Changes to a nanobody against a DUF1214 protein

The target is a DUF1214 domain-containing protein from Pseudomonadota, possibly just one domain of it: MGALGGEELRPHLASITSRASIHSPEGHRHPLRRGRHPHAGEYKLKVNDVPVGGFWSISVYNADGYFEPNDLNAYSLNNVTAKKDKDCSIEVQFGGCTENSVNCLPIVQGWNYMVRLYRPHKETLDGAWKFPAAMLAK

The starting nanobody, numbered sequentially along its chain, is: EVQLVESGGGLVQPGGSLRLSCAASGYTFGILYMGWYRQAPGKGREFVAAIYNDIILGYADSVKGRFTISRDNSKNTVYLQMNSLRAEDTAVYYCAAEDHSRPGADYWGQGTQVTVSS

This is the structural model for those sequences.
Amino acid sequence: MGALGGEELRPHLASITSRASIHSPEGHRHPLRRGRHPHAGEYKLKVNDVPVGGFWSISVYNADGYFEPNDLNAYSLNNVTAKKDKDCSIEVQFGGCTENSVNCLPIVQGWNYMVRLYRPHKETLDGAWKFPAAMLAK
Amino acid sequence: EVQLVESGGGLVQPGGSLRLSCAASGYTFGILYMGWYRQAPGKGREFVAAIYNDIILGYADSVKGRFTISRDNSKNTVYLQMNSLRAEDTAVYYCAAEDHSRPGADYWGQGTQVTVSS
């Protein structure tokens, strides 16, 4: 993981992002041997007023931590290119994506996602504000 | 494995211009984030400018209006046009990239020296 709780500059190595965190989409418990697959559902999160000086992005990964090729060629979105609702919030959908879907990232079994915050404000660093979790919607 | 190669550094007089280039190779899905950082002797590495695909993310206040980041996505090459150079711009300039196809895959170039002296 490239996540750092605060920016620390080193002479030869430094994280490019000021903060990143990985998220698991599994919001409910079930035995894996019973065949429930996380990629069978649809998950959503809704966010506004993300306290960053730069921007933020979301990337979706397979269980091994890589992009999984998909027909929509959709792996990431960010607050600049995402479509906003009338209240200026951004709703992101994970799974159940079609070519007409808005802000939708395809998922596979065992998926996870990473939120990257560029130039985050203090409240993201101290935990007073947290990026909303993706929650099962269907 | 992603590799970054910078070029275009050199010695220039105050008020002069330089154009830095950074070419990325070894990627599978393309590189979304590319940026420029610099490190002056005895100081920490500082942000200069960044671009995400074709969206300019911003500039450090000390270079706004003088530096311009741009990118040729067909070549995965990022540029830094540096105009009106000042002595305080003297530093090693580093190209940086995030391979967003996997978490924590940050890459840095070897750096290119920019020296501004009268």
């Amino acid at each position: 993981m490239g996540a750092l709780g605060g920016e620390e500059l080193r002479p030869h190595l430094a994280s490019i992002t000021s903060r990143a965190s990985i998220h698991s989409p599994e919001g409910h418990r079930h035995p894996l041997r019973r065949g429930r697959h996380p990629h069978a559902g649809e998950y959503k999160l809704k966010v506004n007023d993300v306290p960053v000086g730069g921007f933020w992005s979301i990337s979706v990964y397979n269980a091994d931590g890589y992009f999984e090729p998909n027909d929509l060629n959709a792996y990431s979105l960010n607050n600049v290119t995402a479509k906003k609702d009338k209240d200026c919030s951004i709703e992101v959908q994970f799974g159940g994506c079609t070519e007409n879907s808005v802000n939708c990232l395809p998922i596979v079994q065992g998926w996870n996602y990473m939120v990257r915050l560029y130039r985050p404000h203090k409240e993201t660093l101290d935990g007073a504000w947290k990026f909303p979790a993706a929650m099962l919607a269907k | 494995e992603v590799q970054l190669v910078e070029s275009g550094g050199g010695l220039v007089q105050p008020g002069g211009s330089l154009r830095l280039s950074c070419a990325a190779s070894g990627y599978t899905f393309g590189i979304l984030y590319m940026g420029w950082y610099r490190q002056a002797p005895g100081k920490g590495r500082e942000f200069v400018a960044a671009i995400y695909n074709d969206i300019i993310l911003g500039y450090a206040d000390s270079v706004k209006g003088r530096f311009t980041i741009s990118r040729d996505n067909s070549k995965n090459t990022v540029y830094l046009q540096m105009n009106s150079l000042r002595a305080e711009d003297t530093a090693v300039y580093y190209c940086a990239a995030e391979d967003h196809s996997r978490p924590g895959a940050d890459y840095w170039g070897q750096g290119t020296q920019v020296t501004v002296s009268s």

All structures and effects on binding described here are computed predictions, not measurements.

Q: How does the binder fare with Y52L+H100Y?

A: The pair is predicted to be deleterious. In CDR2, L52 still lies against target F55 and adds Y118. In CDR3, Y100 keeps the backbone hydrogen bond with target Y61 and meets F67, but gives up histidine's packing against R116 and hydrogen bond to Y118. Those losses may matter, though neither change is isolated. The starting design remains the current lead.

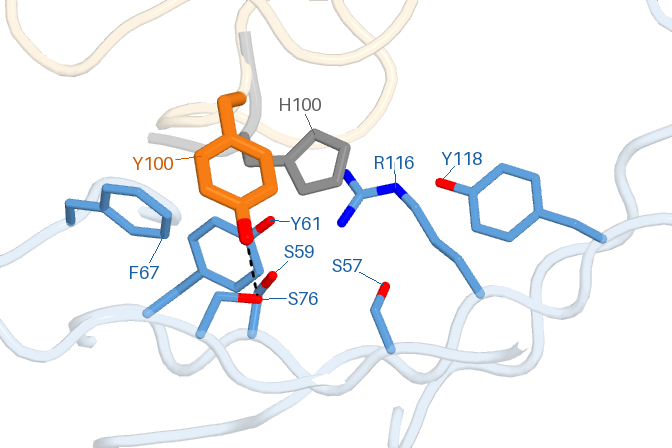
H100Y near target Y61, F67, R116 and Y118, with the old side chain gray, the new one orange and target residues blue. The close-ups each come from a single predicted structure, whose polar contacts are dashed; the text follows the consensus of the predictions, so the two can differ.

Q: What does L57K+R102S do?

A: This candidate is predicted to be neutral and is not kept. CDR2 position 57 lets go of target F55, while serine at CDR3 position 102 touches target Y66 as arginine did. Neighbors may compensate: binder I56 picks up F55 and replaces binder I55 against target V80, and binder D106 gains a hydrogen bond to target H12.

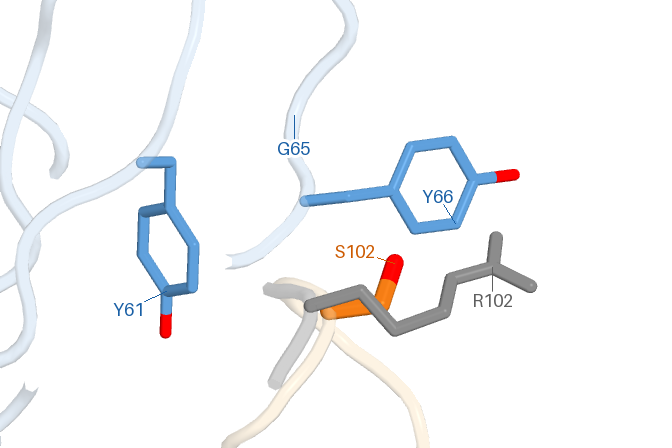
R102S beside target Y61, G65 and Y66.

Q: What follows from A96L+P103I, both in CDR3?

A: Together they are predicted to be beneficial, and the candidate becomes the current lead. L96 reaches target S15, where alanine had no lasting contact, and binder Y37 joins it as the pose shifts. I103 retains proline's contacts with target I22, Y61, G65 and M114 and adds a backbone hydrogen bond with G65. Unlike proline, isoleucine has a backbone NH to donate, but either change could explain the gain.

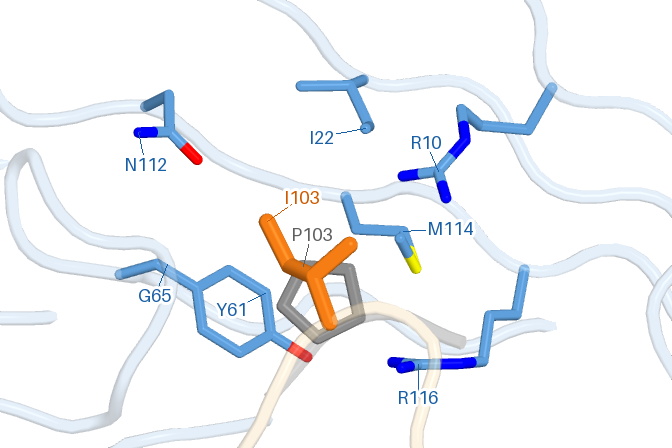
P103I among target I22, Y61, G65 and M114.

Q: What is the effect of S101D in CDR3?

A: It is predicted to be strongly deleterious. Serine rests against target F67, and their backbones share a hydrogen bond. The aspartate candidate cannot be placed reliably, so its contacts are unknown. A charge may be poorly tolerated beside that aromatic ring.

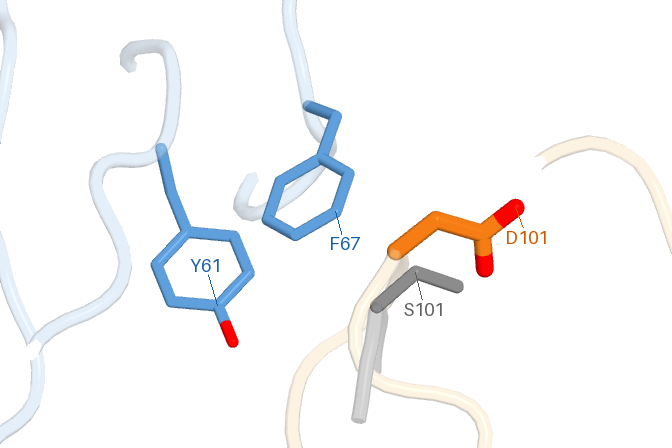
S101D with target Y61 and F67.

Q: And S101I at the same position?

A: This too is predicted to be strongly deleterious, so S101 stays. Both interactions with target F67 survive, and only binder Y37's contact with target S15 disappears, which hardly explains so large an effect. The two substitutions suggest a need for a small, uncharged residue.

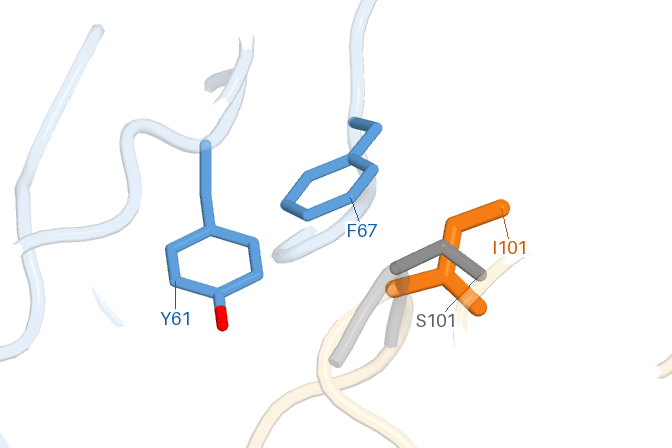
S101I with target Y61 and F67.

Q: How does I103L compare with the current lead?

A: Leucine is predicted to be deleterious. It preserves the backbone bond with target G65 and most of the packing, but loses target I22, and the shifted pose separates binder Y37 from target S15. Since both side chains are similarly hydrophobic, shape may be the difference.

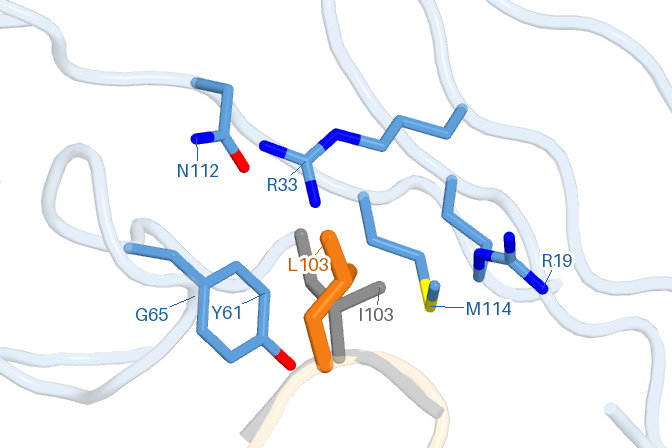
I103L near target Y61, G65 and M114, with the old binder laid onto the new pose.

Q: What happens with G58F in CDR2?

A: The change is predicted to be beneficial and is carried forward. Glycine only grazed target R119, whereas phenylalanine lies against G53, G54, F55, Y118 and R119. The broad ring plausibly covers unused surface, suiting the target's exposed glycine backbone and aromatic side chains. The pose moves, and binder Y37 leaves target S15.

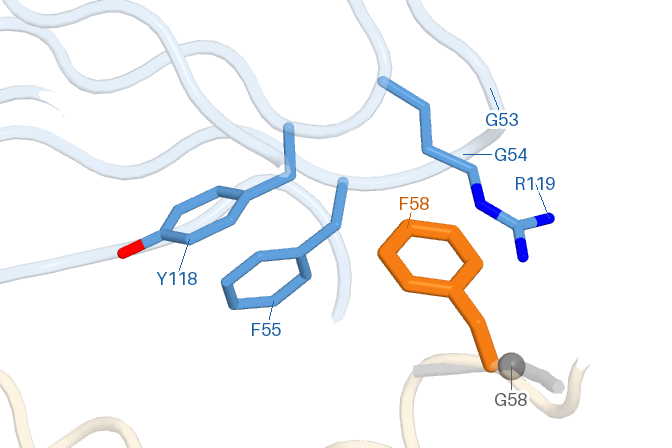
G58F among target G53, G54, F55, Y118 and R119.

Q: What about F58D?

A: Aspartate here is predicted to be deleterious. It forms a salt bridge with target R119 but surrenders the ring's packing. One charge pair apparently cannot replace that broad contact.

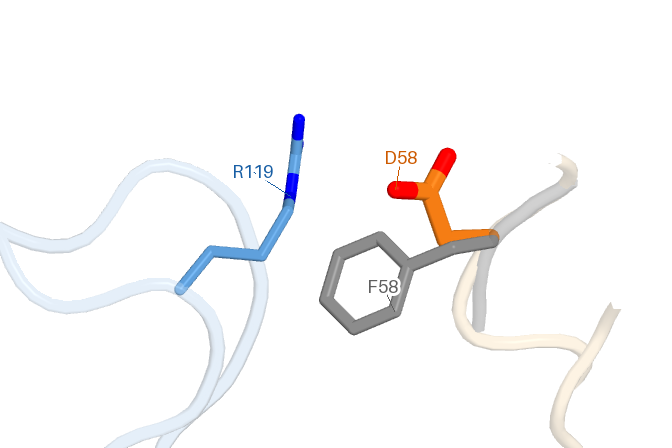
F58D beside target R119, with the old binder overlaid on the new pose.

Q: How does Y52F+F58G turn out?

A: The combination is predicted to be deleterious. Binder Y52 lay against target F55 and S57, while F52, lacking the hydroxyl, merely brushes S76 and N78 in an altered pose. G58 holds no stable contact. Losing the ring at 58 is a likely cause, and the share due to Y52F is unclear.

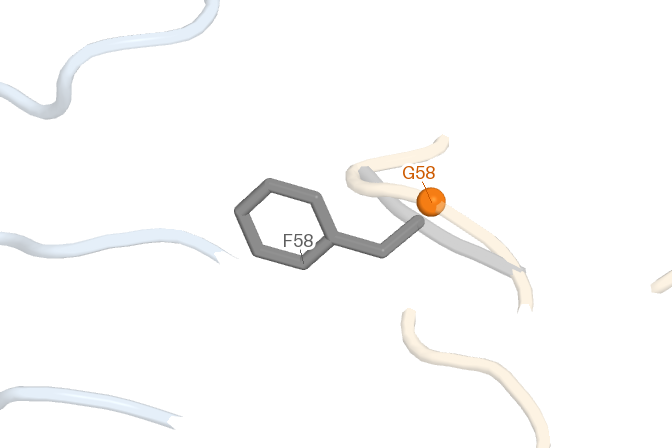
F58G, with the old binder laid onto the new pose and no target residue near enough to draw.

Q: What does H100L do in CDR3?

A: It is predicted to be deleterious. The backbone bond with target Y61 persists, but the packing against R116 and hydrogen bond to Y118 vanish. Tyrosine lost the same two, suggesting that histidine's compact polar ring fits this spot better than either replacement.

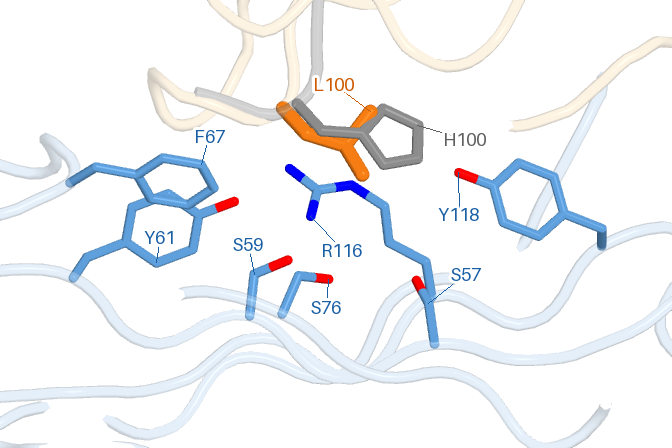
H100L near target Y61, F67, R116 and Y118.

Q: What results from E98W, also in CDR3?

A: Tryptophan is predicted to be deleterious. In the current lead, glutamate hydrogen-bonds to target S18 and Y118. The bulky replacement instead presses against T17, R116 and Y118. As the pose adjusts, binder F29 gains target P69 and binder L57 gains Y118, while binder F58 loses target F55. The added packing seems a poor exchange for an acidic, hydrogen-bonding group.

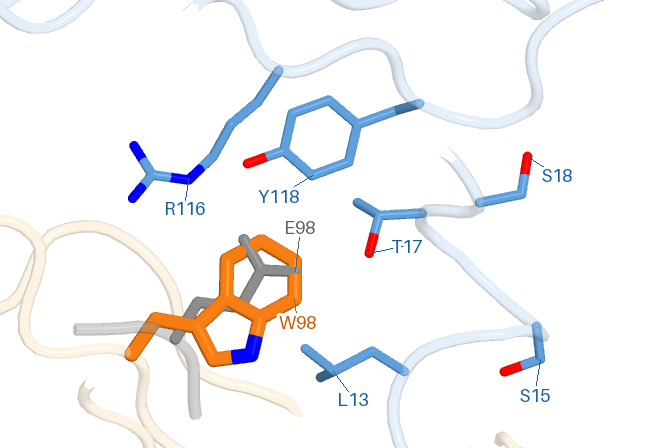
E98W among target T17, S18, R116 and Y118.

Q: How does the CDR3 pair I103P+D106Q fare?

A: This candidate is predicted to be beneficial and becomes the current lead. The restored proline touches only target G65, dropping isoleucine's backbone bond and its contacts with I22, Y61 and M114. Binder D106 skimmed target L13, and Q106 has no consistent partner. The pose shifts, binder F58 leaves target F55, and binder E98 and H100 lose their hydrogen bonds to target Y118. These contacts do not explain the gain, and neither change can be credited alone.

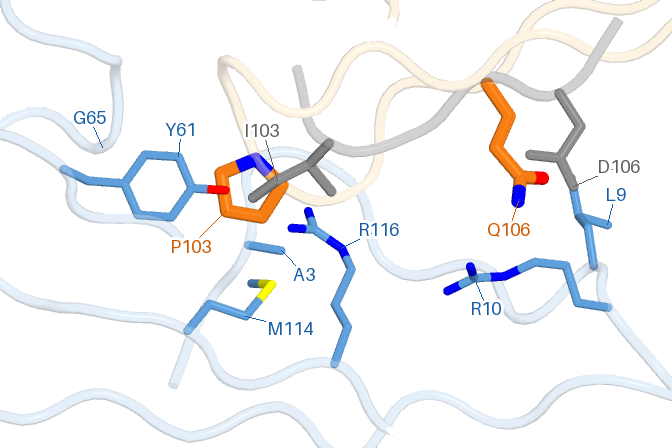
I103P+D106Q with target R10, Y61, G65 and M114.

Q: What is the outcome of F58I?

A: The change is predicted to be deleterious. Isoleucine meets target G54 and F55 in place of G53, Y118 and R119. In the rearranged pose, binder Y33, F47 and Y52 gain contacts, but binder F29, I55 and L57 lose target Y75, V80 and F55, respectively. Hydrophobicity alone seems insufficient without the ring's reach and flat face.

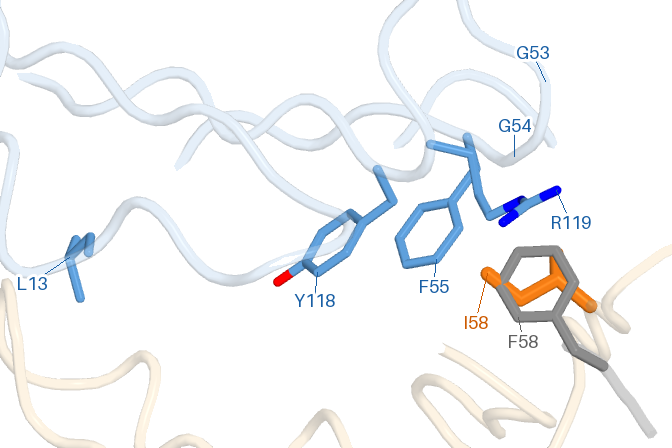
F58I near target G53, G54, F55, Y118 and R119.

Q: What does G35D in CDR1 do?

A: It is predicted to be deleterious. Neither residue makes a lasting target contact, so the interface offers no direct explanation. A charged side chain may be hard to accommodate within the nanobody where glycine sat.

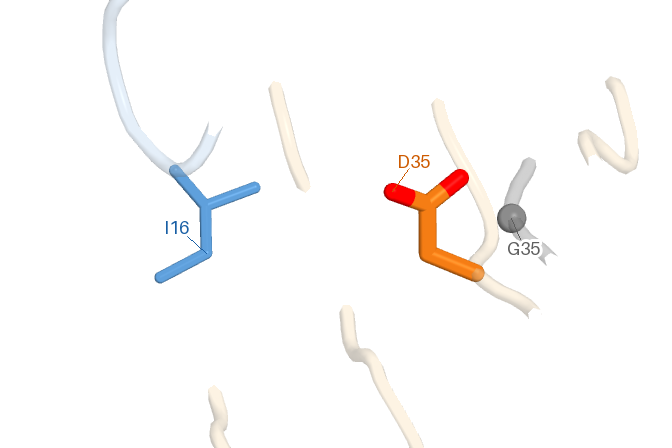
G35D with target I16.

Q: And Y33D+G35D together?

A: This CDR1 pair is predicted to be strongly deleterious. D33 trades tyrosine's packing against target Y118 for a hydrogen bond, and D35 forms a salt bridge with target R10. The binder shifts, bonding its Y37 and Y52 to target L9 and H12, while its L57 leaves target F55. The larger penalty than with G35D alone suggests that the ring at 33 matters.

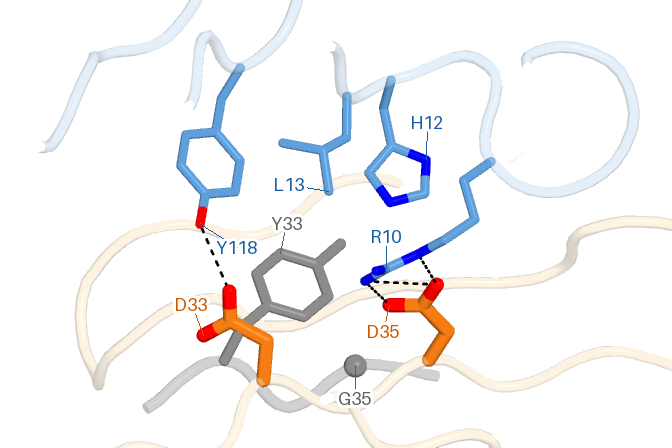
Y33D+G35D near target R10, H12, L13 and Y118.

The best design overall carries G58F+A96L+D106Q, with position 103 back to proline. It is predicted to be far better than the start, and its interface is modelled with confidence.

Its sequence is: EVQLVESGGGLVQPGGSLRLSCAASGYTFGILYMGWYRQAPGKGREFVAAIYNDIILFYADSVKGRFTISRDNSKNTVYLQMNSLRAEDTAVYYCLAEDHSRPGAQYWGQGTQVTVSS

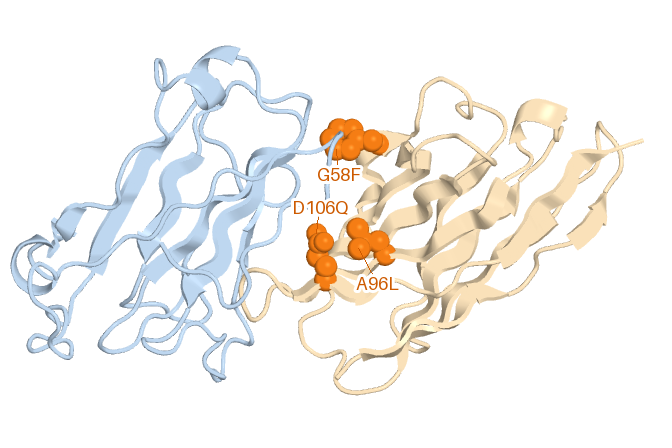
The whole final complex, with the target pale blue, the binder pale orange and side chains that differ from the start as orange spheres.

The predictions favor a binder that covers this target's aromatic residues with rings and nonpolar side chains. The clearest preference is phenylalanine at binder position 58, against target G53, Y118 and R119. Binder Y33 also meets Y118, binder Y52, I55 and L57 gather around target F55, and binder F29 lies against target F67 and Y75.

In CDR3, they favor acidic E98, which ends up paired with target R10, histidine at 100 against target Y61 and R116, and small, uncharged S101 along the backbone of target F67. Position 102 appears more tolerant, while L96, P103 and Q106 are supported only through paired changes. The predictions argue against aspartate at binder positions 33, 35, 58 and 101, and against hydrophobic replacements at 98, 100 and 101. At this site, a new salt bridge or additional contacts need not mean better predicted binding.